Mutating a minibinder against a DUF1540 protein

A tyrosine on one of the target's strands is the landmark of this site, with side chains from two binder helices gathered around it. The target is a DUF1540 domain-containing protein from Eubacteriales, and the starting design is an 80-residue minibinder. All structures and binding outcomes here are computed predictions, and none comes from an assay.

Target sequence: MTNCQCNVDSCASNQNGCCCRPSIYVSGAGAQNSTATCCGSYVPKSNEFSNSVQYSSPNQSLNIGCNATNCTHNRSHKCSANSVCISCGSSGSECATFCSR

Starting binder: SKDEEEMLEPMRMDIKNSKGLSKKQQRQMFLNLLEILRQENEVRRQEGKKLISEFRLVEIMAEELPKTFSYSELMRLVQQ

The two are predicted to dock like this:
């Protein structure tokens, strides 16, 4: 549903700046800005399965769950934006597309 | 409840789509989702809203990854 760019290179699901997961969950309970959000689907790369994440290609359109209900893009705990960018932030990751109402 | 379902359904999808991750990575994903739920409940508590049971997340995890995690194993993670 939403195009996702991801700049968090340490994530097991990141491939060429895109997320390989069909869906992710972004945390943001009570968030007033991007820095209070975080990709909760982040897991670090692992040598056991570093090349075994089995998605056919990086998804440009994926489902994004999100509890940042103060975001204008949030509808019923899902992101309705056409595109989002997950960036490296002070907390590790953040949704750079967050827009408070 | 409908409000509870709206929050939990995307978490279920994330768990369902965690195929291809190792058990260690899936355990970390569960702990991440549990922390998200706990932070949400703290906000709900402060606002006087109904809390969402953590046991629902345990049930969802056991339903979606039954060969990898048992309900008892997940409950121990919650209660530690």
């Amino acid at each position: 549903m939403t195009n996702c760019q991801c700049n968090v290179d340490s994530c097991a699901s990141n491939q060429n700046g895109c997320c390989c997961r069909p869906s992710i969950y972004v945390s943001g309970a009570g968030a007033q800005n991007s820095t209070a959000t975080c990709c909760g689907s982040y897991v670090p790369k692992s040598n056991e399965f570093s090349n075994s994440v089995q998605y056919s290609s990086p998804n440009q359109s994926l489902n994004i769950g999100c509890n940042a209900t103060n975001c204008t893009h949030n509808r019923s705990h899902k992101c309705s934006a056409n595109s989002v960018c997950i960036s490296c932030g002070s907390s590790g990751s953040e949704c750079a597309t967050f827009c408070s109402r | 409840s409908k409000d509870e379902e709206e929050m939990l359904e995307p978490m279920r999808m994330d768990i369902k789509n965690s195929k291809g991750l190792s058990k260690k990575q899936q355990r970390q994903m569960f702990l991440n989702l549990l922390e998200i739920l706990r932070q949400e409940n703290e906000v709900r508590r402060q606002e006087g809203k109904k809390l969402i049971s953590e046991f629902r997340l345990v049930e969802i995890m056991a339903e979606e990854l039954p060969k990898t995690f048992s309900y008892s194993e997940l409950m121990r993670l919650v209660q530690q």

That tyrosine is target Y25. Each round mutates the best binder so far, called the reference, and is judged against it.

Round 1, L21Y, scores below the starting design. This loop leucine only grazes target R21 and V53. Tyrosine rests against R21, but binder M13 loses its backbone hydrogen bond to target S23. Neutral mutations can lose that bond too, so the cause is unclear.

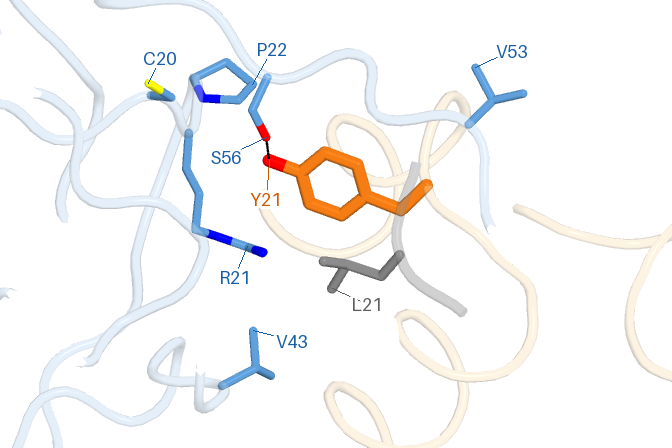
L21Y, with the old side chain gray, the new one orange and target residues, including R21 and V53, blue. Dashes in these pictures mark polar contacts in a single prediction; the description keeps to bonds found in a majority of the models.

Round 2, M7Y, underperforms badly in silico. On helix 1, methionine lies against target N67 and H77, whereas the tyrosine variant cannot be placed reliably. A rigid ring may not fit where a flexible chain does.

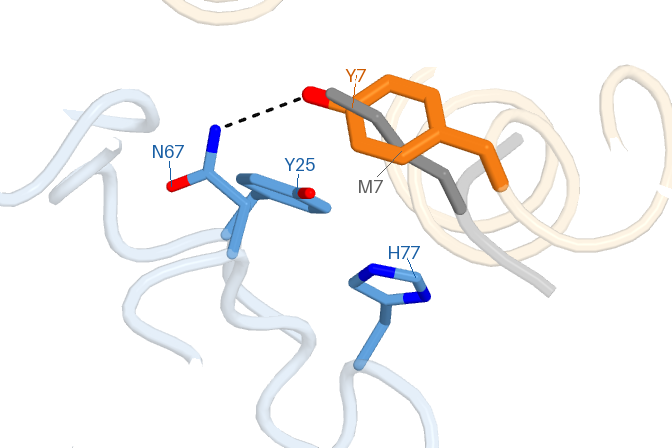
M7Y beside target Y25, N67 and H77.

In round 3, D14V leaves predicted binding about level. This helix 1 aspartate makes a salt bridge and a backbone hydrogen bond with target R21, bonds to S41 and touches I24. Valine simply packs against target S23 and I24, perhaps offsetting the lost polar contacts. Aspartate stays.

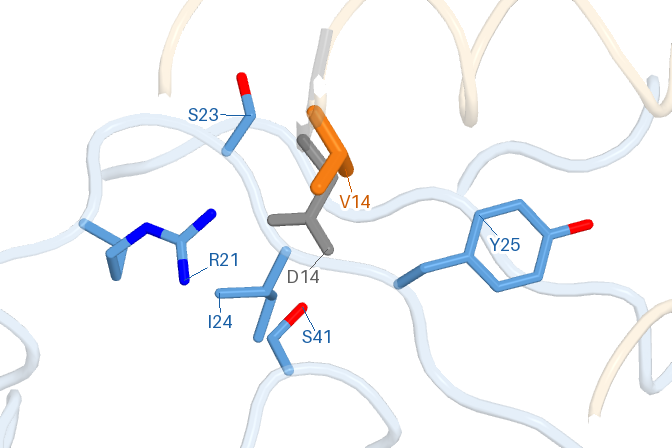
D14V among target R21, S23, I24 and S41.

With E6R in round 4, the modelled interaction gets much weaker. Glutamate on helix 1 leans on target S76, while arginine hardly reaches S76 or H77. Lost packing may contribute, as may a positive charge near target K78.

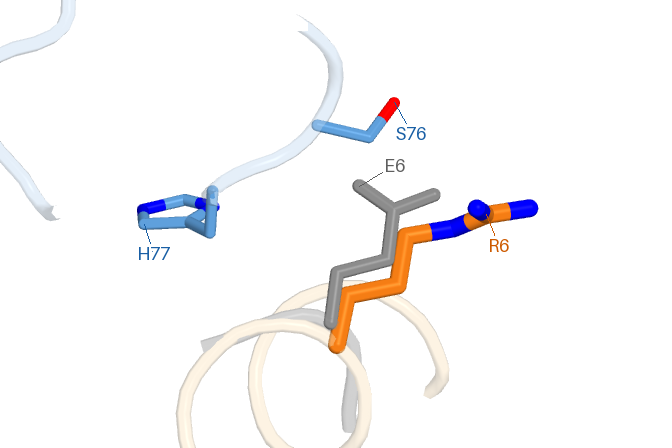
E6R next to target S76 and H77.

Round 5, P10F, scores far below the reference. The helix 1 proline nestles against target Y25, G65 and K78. Phenylalanine yields no trustworthy complex, suggesting too little room for its ring.

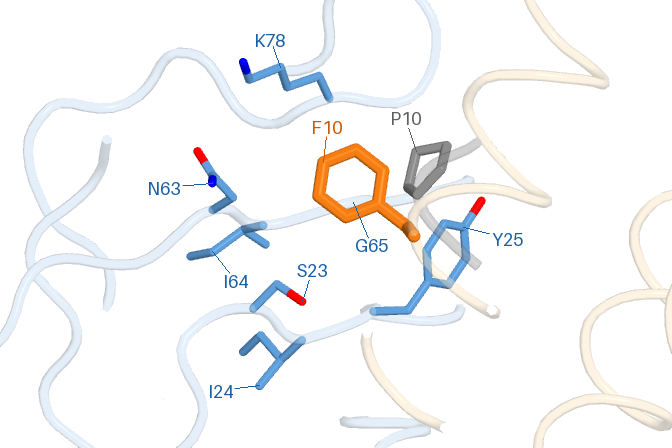
P10F with target Y25, G65 and K78.

Round 6, S22Y, makes little difference in silico and is not kept. The loop serine has no lasting target contact. Tyrosine reaches target N51, but binder Q25 comes away from target V43, so gains and losses may cancel.

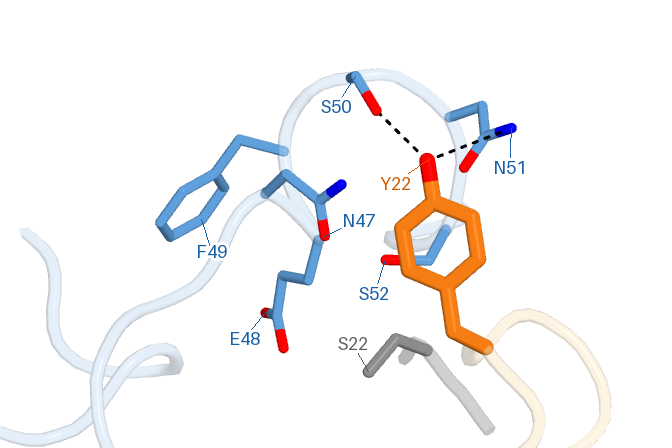
S22Y near target F49, N51 and S52.

P10K, in round 7, is expected to reduce affinity sharply. Proline's fit against target Y25, G65 and K78 gives way to an uncertain binding arrangement. A long, flexible chain seems no more welcome here than a ring.

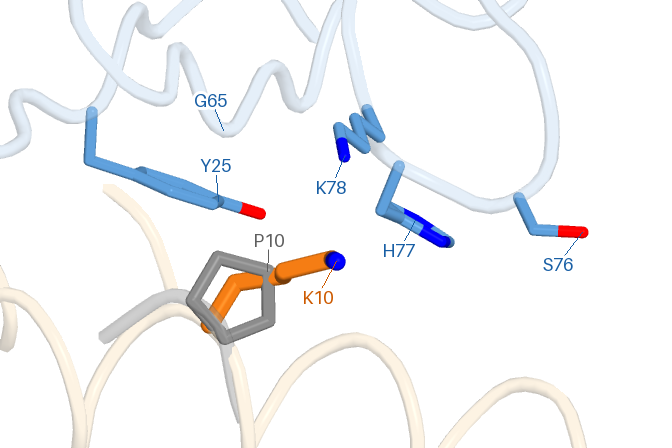
P10K alongside target Y25, G65, H77 and K78.

Round 8, N17A, roughly ties the reference, which stands. Alanine gives up this helix 1 residue's hydrogen bonds to target S23 and Y55 but still touches P22 and S23. Those bonds may gain little over bonds to water.

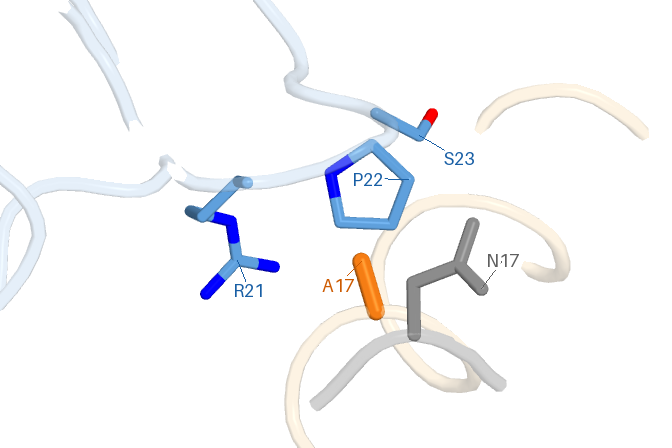
N17A by target R21, P22 and S23.

Round 9, Q25Y, scores far above the reference and replaces it. On helix 2, glutamine touches target V43. The new binder tyrosine spreads across target V43, F49 and S52 and hydrogen-bonds to S13 and R21. Among other shifts, binder Q28 meets target F49, and binder M7 gains a backbone hydrogen bond to target Y25. Covering the nonpolar V43 and F49 patch is a plausible source of the gain.

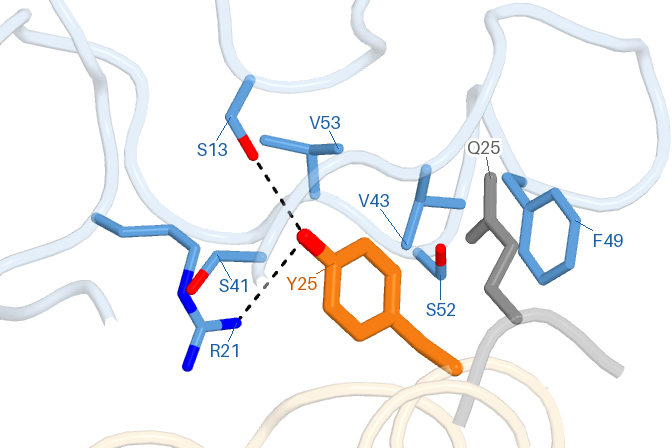
Binder Q25Y with target S13, R21, V43, F49 and S52.

In round 10, I36Y greatly underperforms the new reference in silico. Isoleucine on helix 2 sits against target Y25 and S27, and with tyrosine no dependable pose emerges. The larger side chain probably crowds this spot.

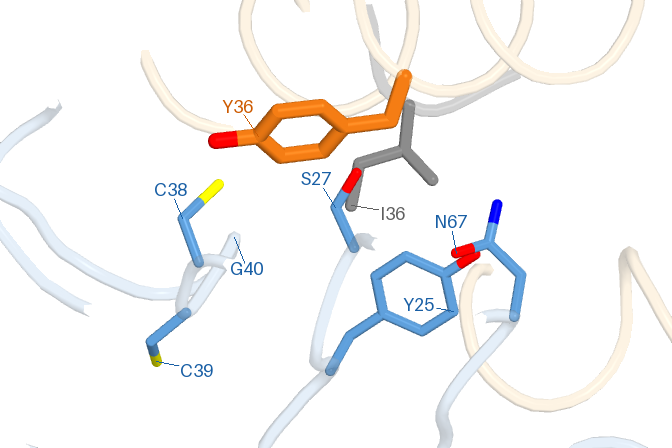
I36Y beside target Y25 and S27.

Round 11 tries P10E, and the modelled interaction gets far weaker. Glutamate keeps proline's neighbours and adds a hydrogen bond to target N63. However, binder M7 loses its backbone bond to target Y25, and binder V43 leaves target G30. Partly burying a charge may cost more than the new bond returns.

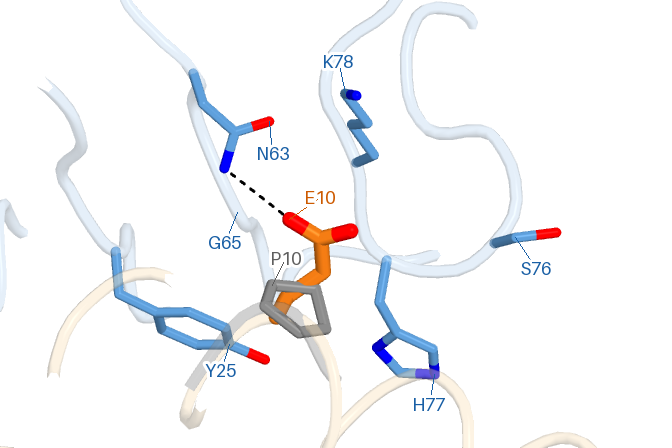
P10E among target Y25, N63, G65 and K78.

Binder Y25R, in round 12, scores far below the reference. Arginine still lies on target V43 and F49 but loses S52 and the bonds to S13 and R21, while binder Q28 slips off F49. A positive charge likely suits neither the nonpolar patch nor nearby target R21.

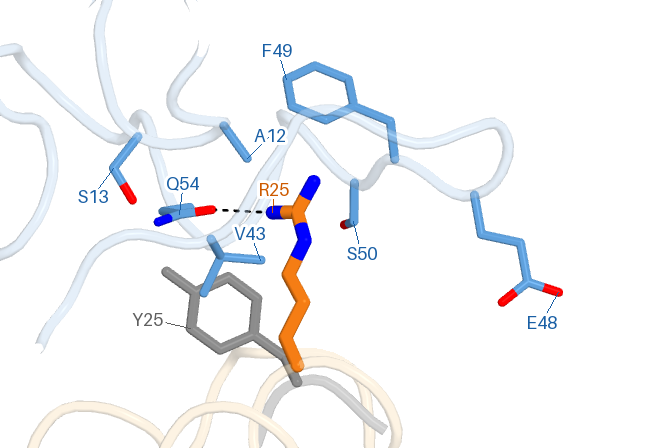
Binder Y25R near target S13, V43 and F49.

Round 13, E40Q, is expected to reduce affinity greatly. The helix 2 glutamate hydrogen-bonds to target N67, and the glutamine variant has no reliably predicted pose. Since the two side chains are similar in size, the carboxylate itself seems to matter.

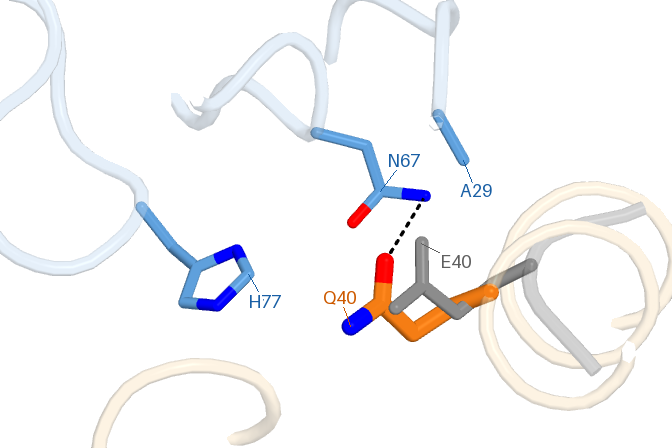
E40Q with target A29, N67 and H77.

In round 14, binder Y25V scores about even with the reference, so tyrosine stays. Valine touches only target F49 and lacks the hydrogen bonds to S13 and R21. That suggests nonpolar character matters more here than tyrosine's hydroxyl or reach.

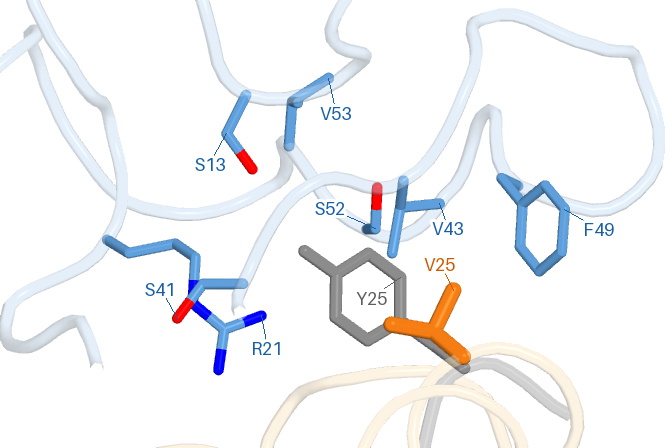
Binder Y25V by target V43, F49 and S52.

Round 15, S18D, outperforms the reference in silico and is carried forward with Q25Y. Serine on helix 1 merely brushes target R21, whereas aspartate forms a salt bridge with it. Binder M29 also settles against target S41. Pairing the arginine's positive charge is the likeliest explanation.

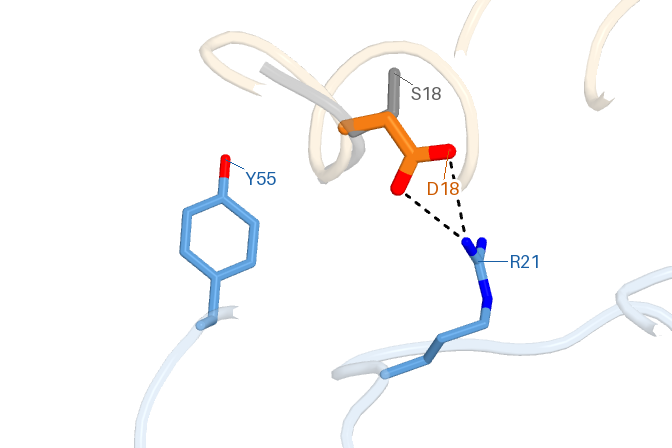
S18D next to target R21 and Y55.

With binder Y25Q in round 16, the modelled interaction gets weaker. The restored glutamine touches target F49 but loses V43, S52 and the bond to R21, and binder L33 leaves target Y25. Valine also touches only F49 and holds level, so glutamine's polarity may be the difference, although valine was tried without S18D.

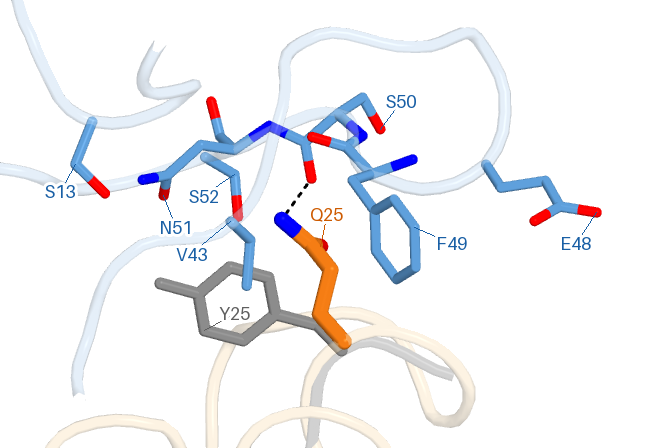
Binder Y25Q alongside target V43, F49 and S52.

Round 17, S22A, leaves predicted affinity essentially unchanged and is not kept. Both side chains only skim target S52 from the loop, and a new contact between binder M13 and target S23 brings no evident benefit.

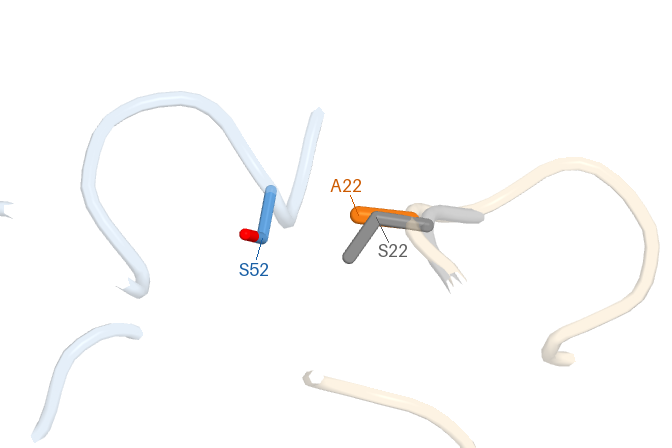
S22A beside target S52.

The best design overall is S18D/Q25Y, which scores far above the start and has a confidently predicted interface.

Final binder: SKDEEEMLEPMRMDIKNDKGLSKKYQRQMFLNLLEILRQENEVRRQEGKKLISEFRLVEIMAEELPKTFSYSELMRLVQQ

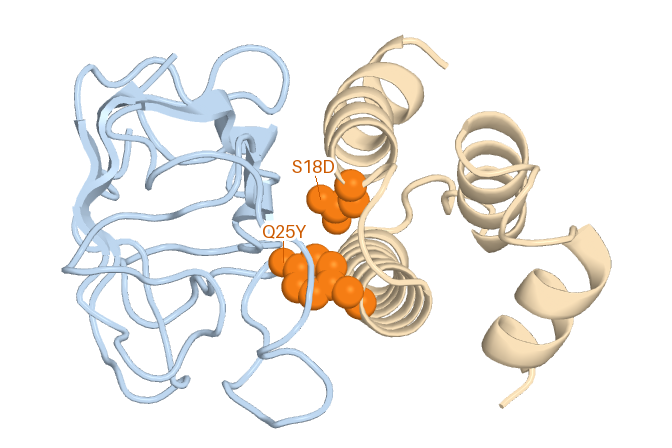
The final complex, with the target pale blue, the binder pale orange and the side chains changed by S18D/Q25Y as orange spheres.

For this target, the predictions favor an uncharged, largely nonpolar side chain at binder position 25, facing target V43 and F49. Tyrosine and valine score alike there, glutamine lower and arginine much lower. They also favor aspartate at binder position 18 to pair with target R21.

Around target Y25, N67 and the S76 to K78 loop, they favor keeping what the binder starts with: compact P10, flexible M7, aliphatic I36, and acidic E6 and E40. The changes to avoid are aromatic rings at binder positions 7, 10 and 36, long charged chains at 10, charge reversal at 6 and loss of the carboxylate at 40, though most of these rest on a single substitution. Binder positions 14, 17 and 22 tolerate the replacements tried, so a hydrogen bond or an added contact in a model does not by itself mean stronger predicted binding.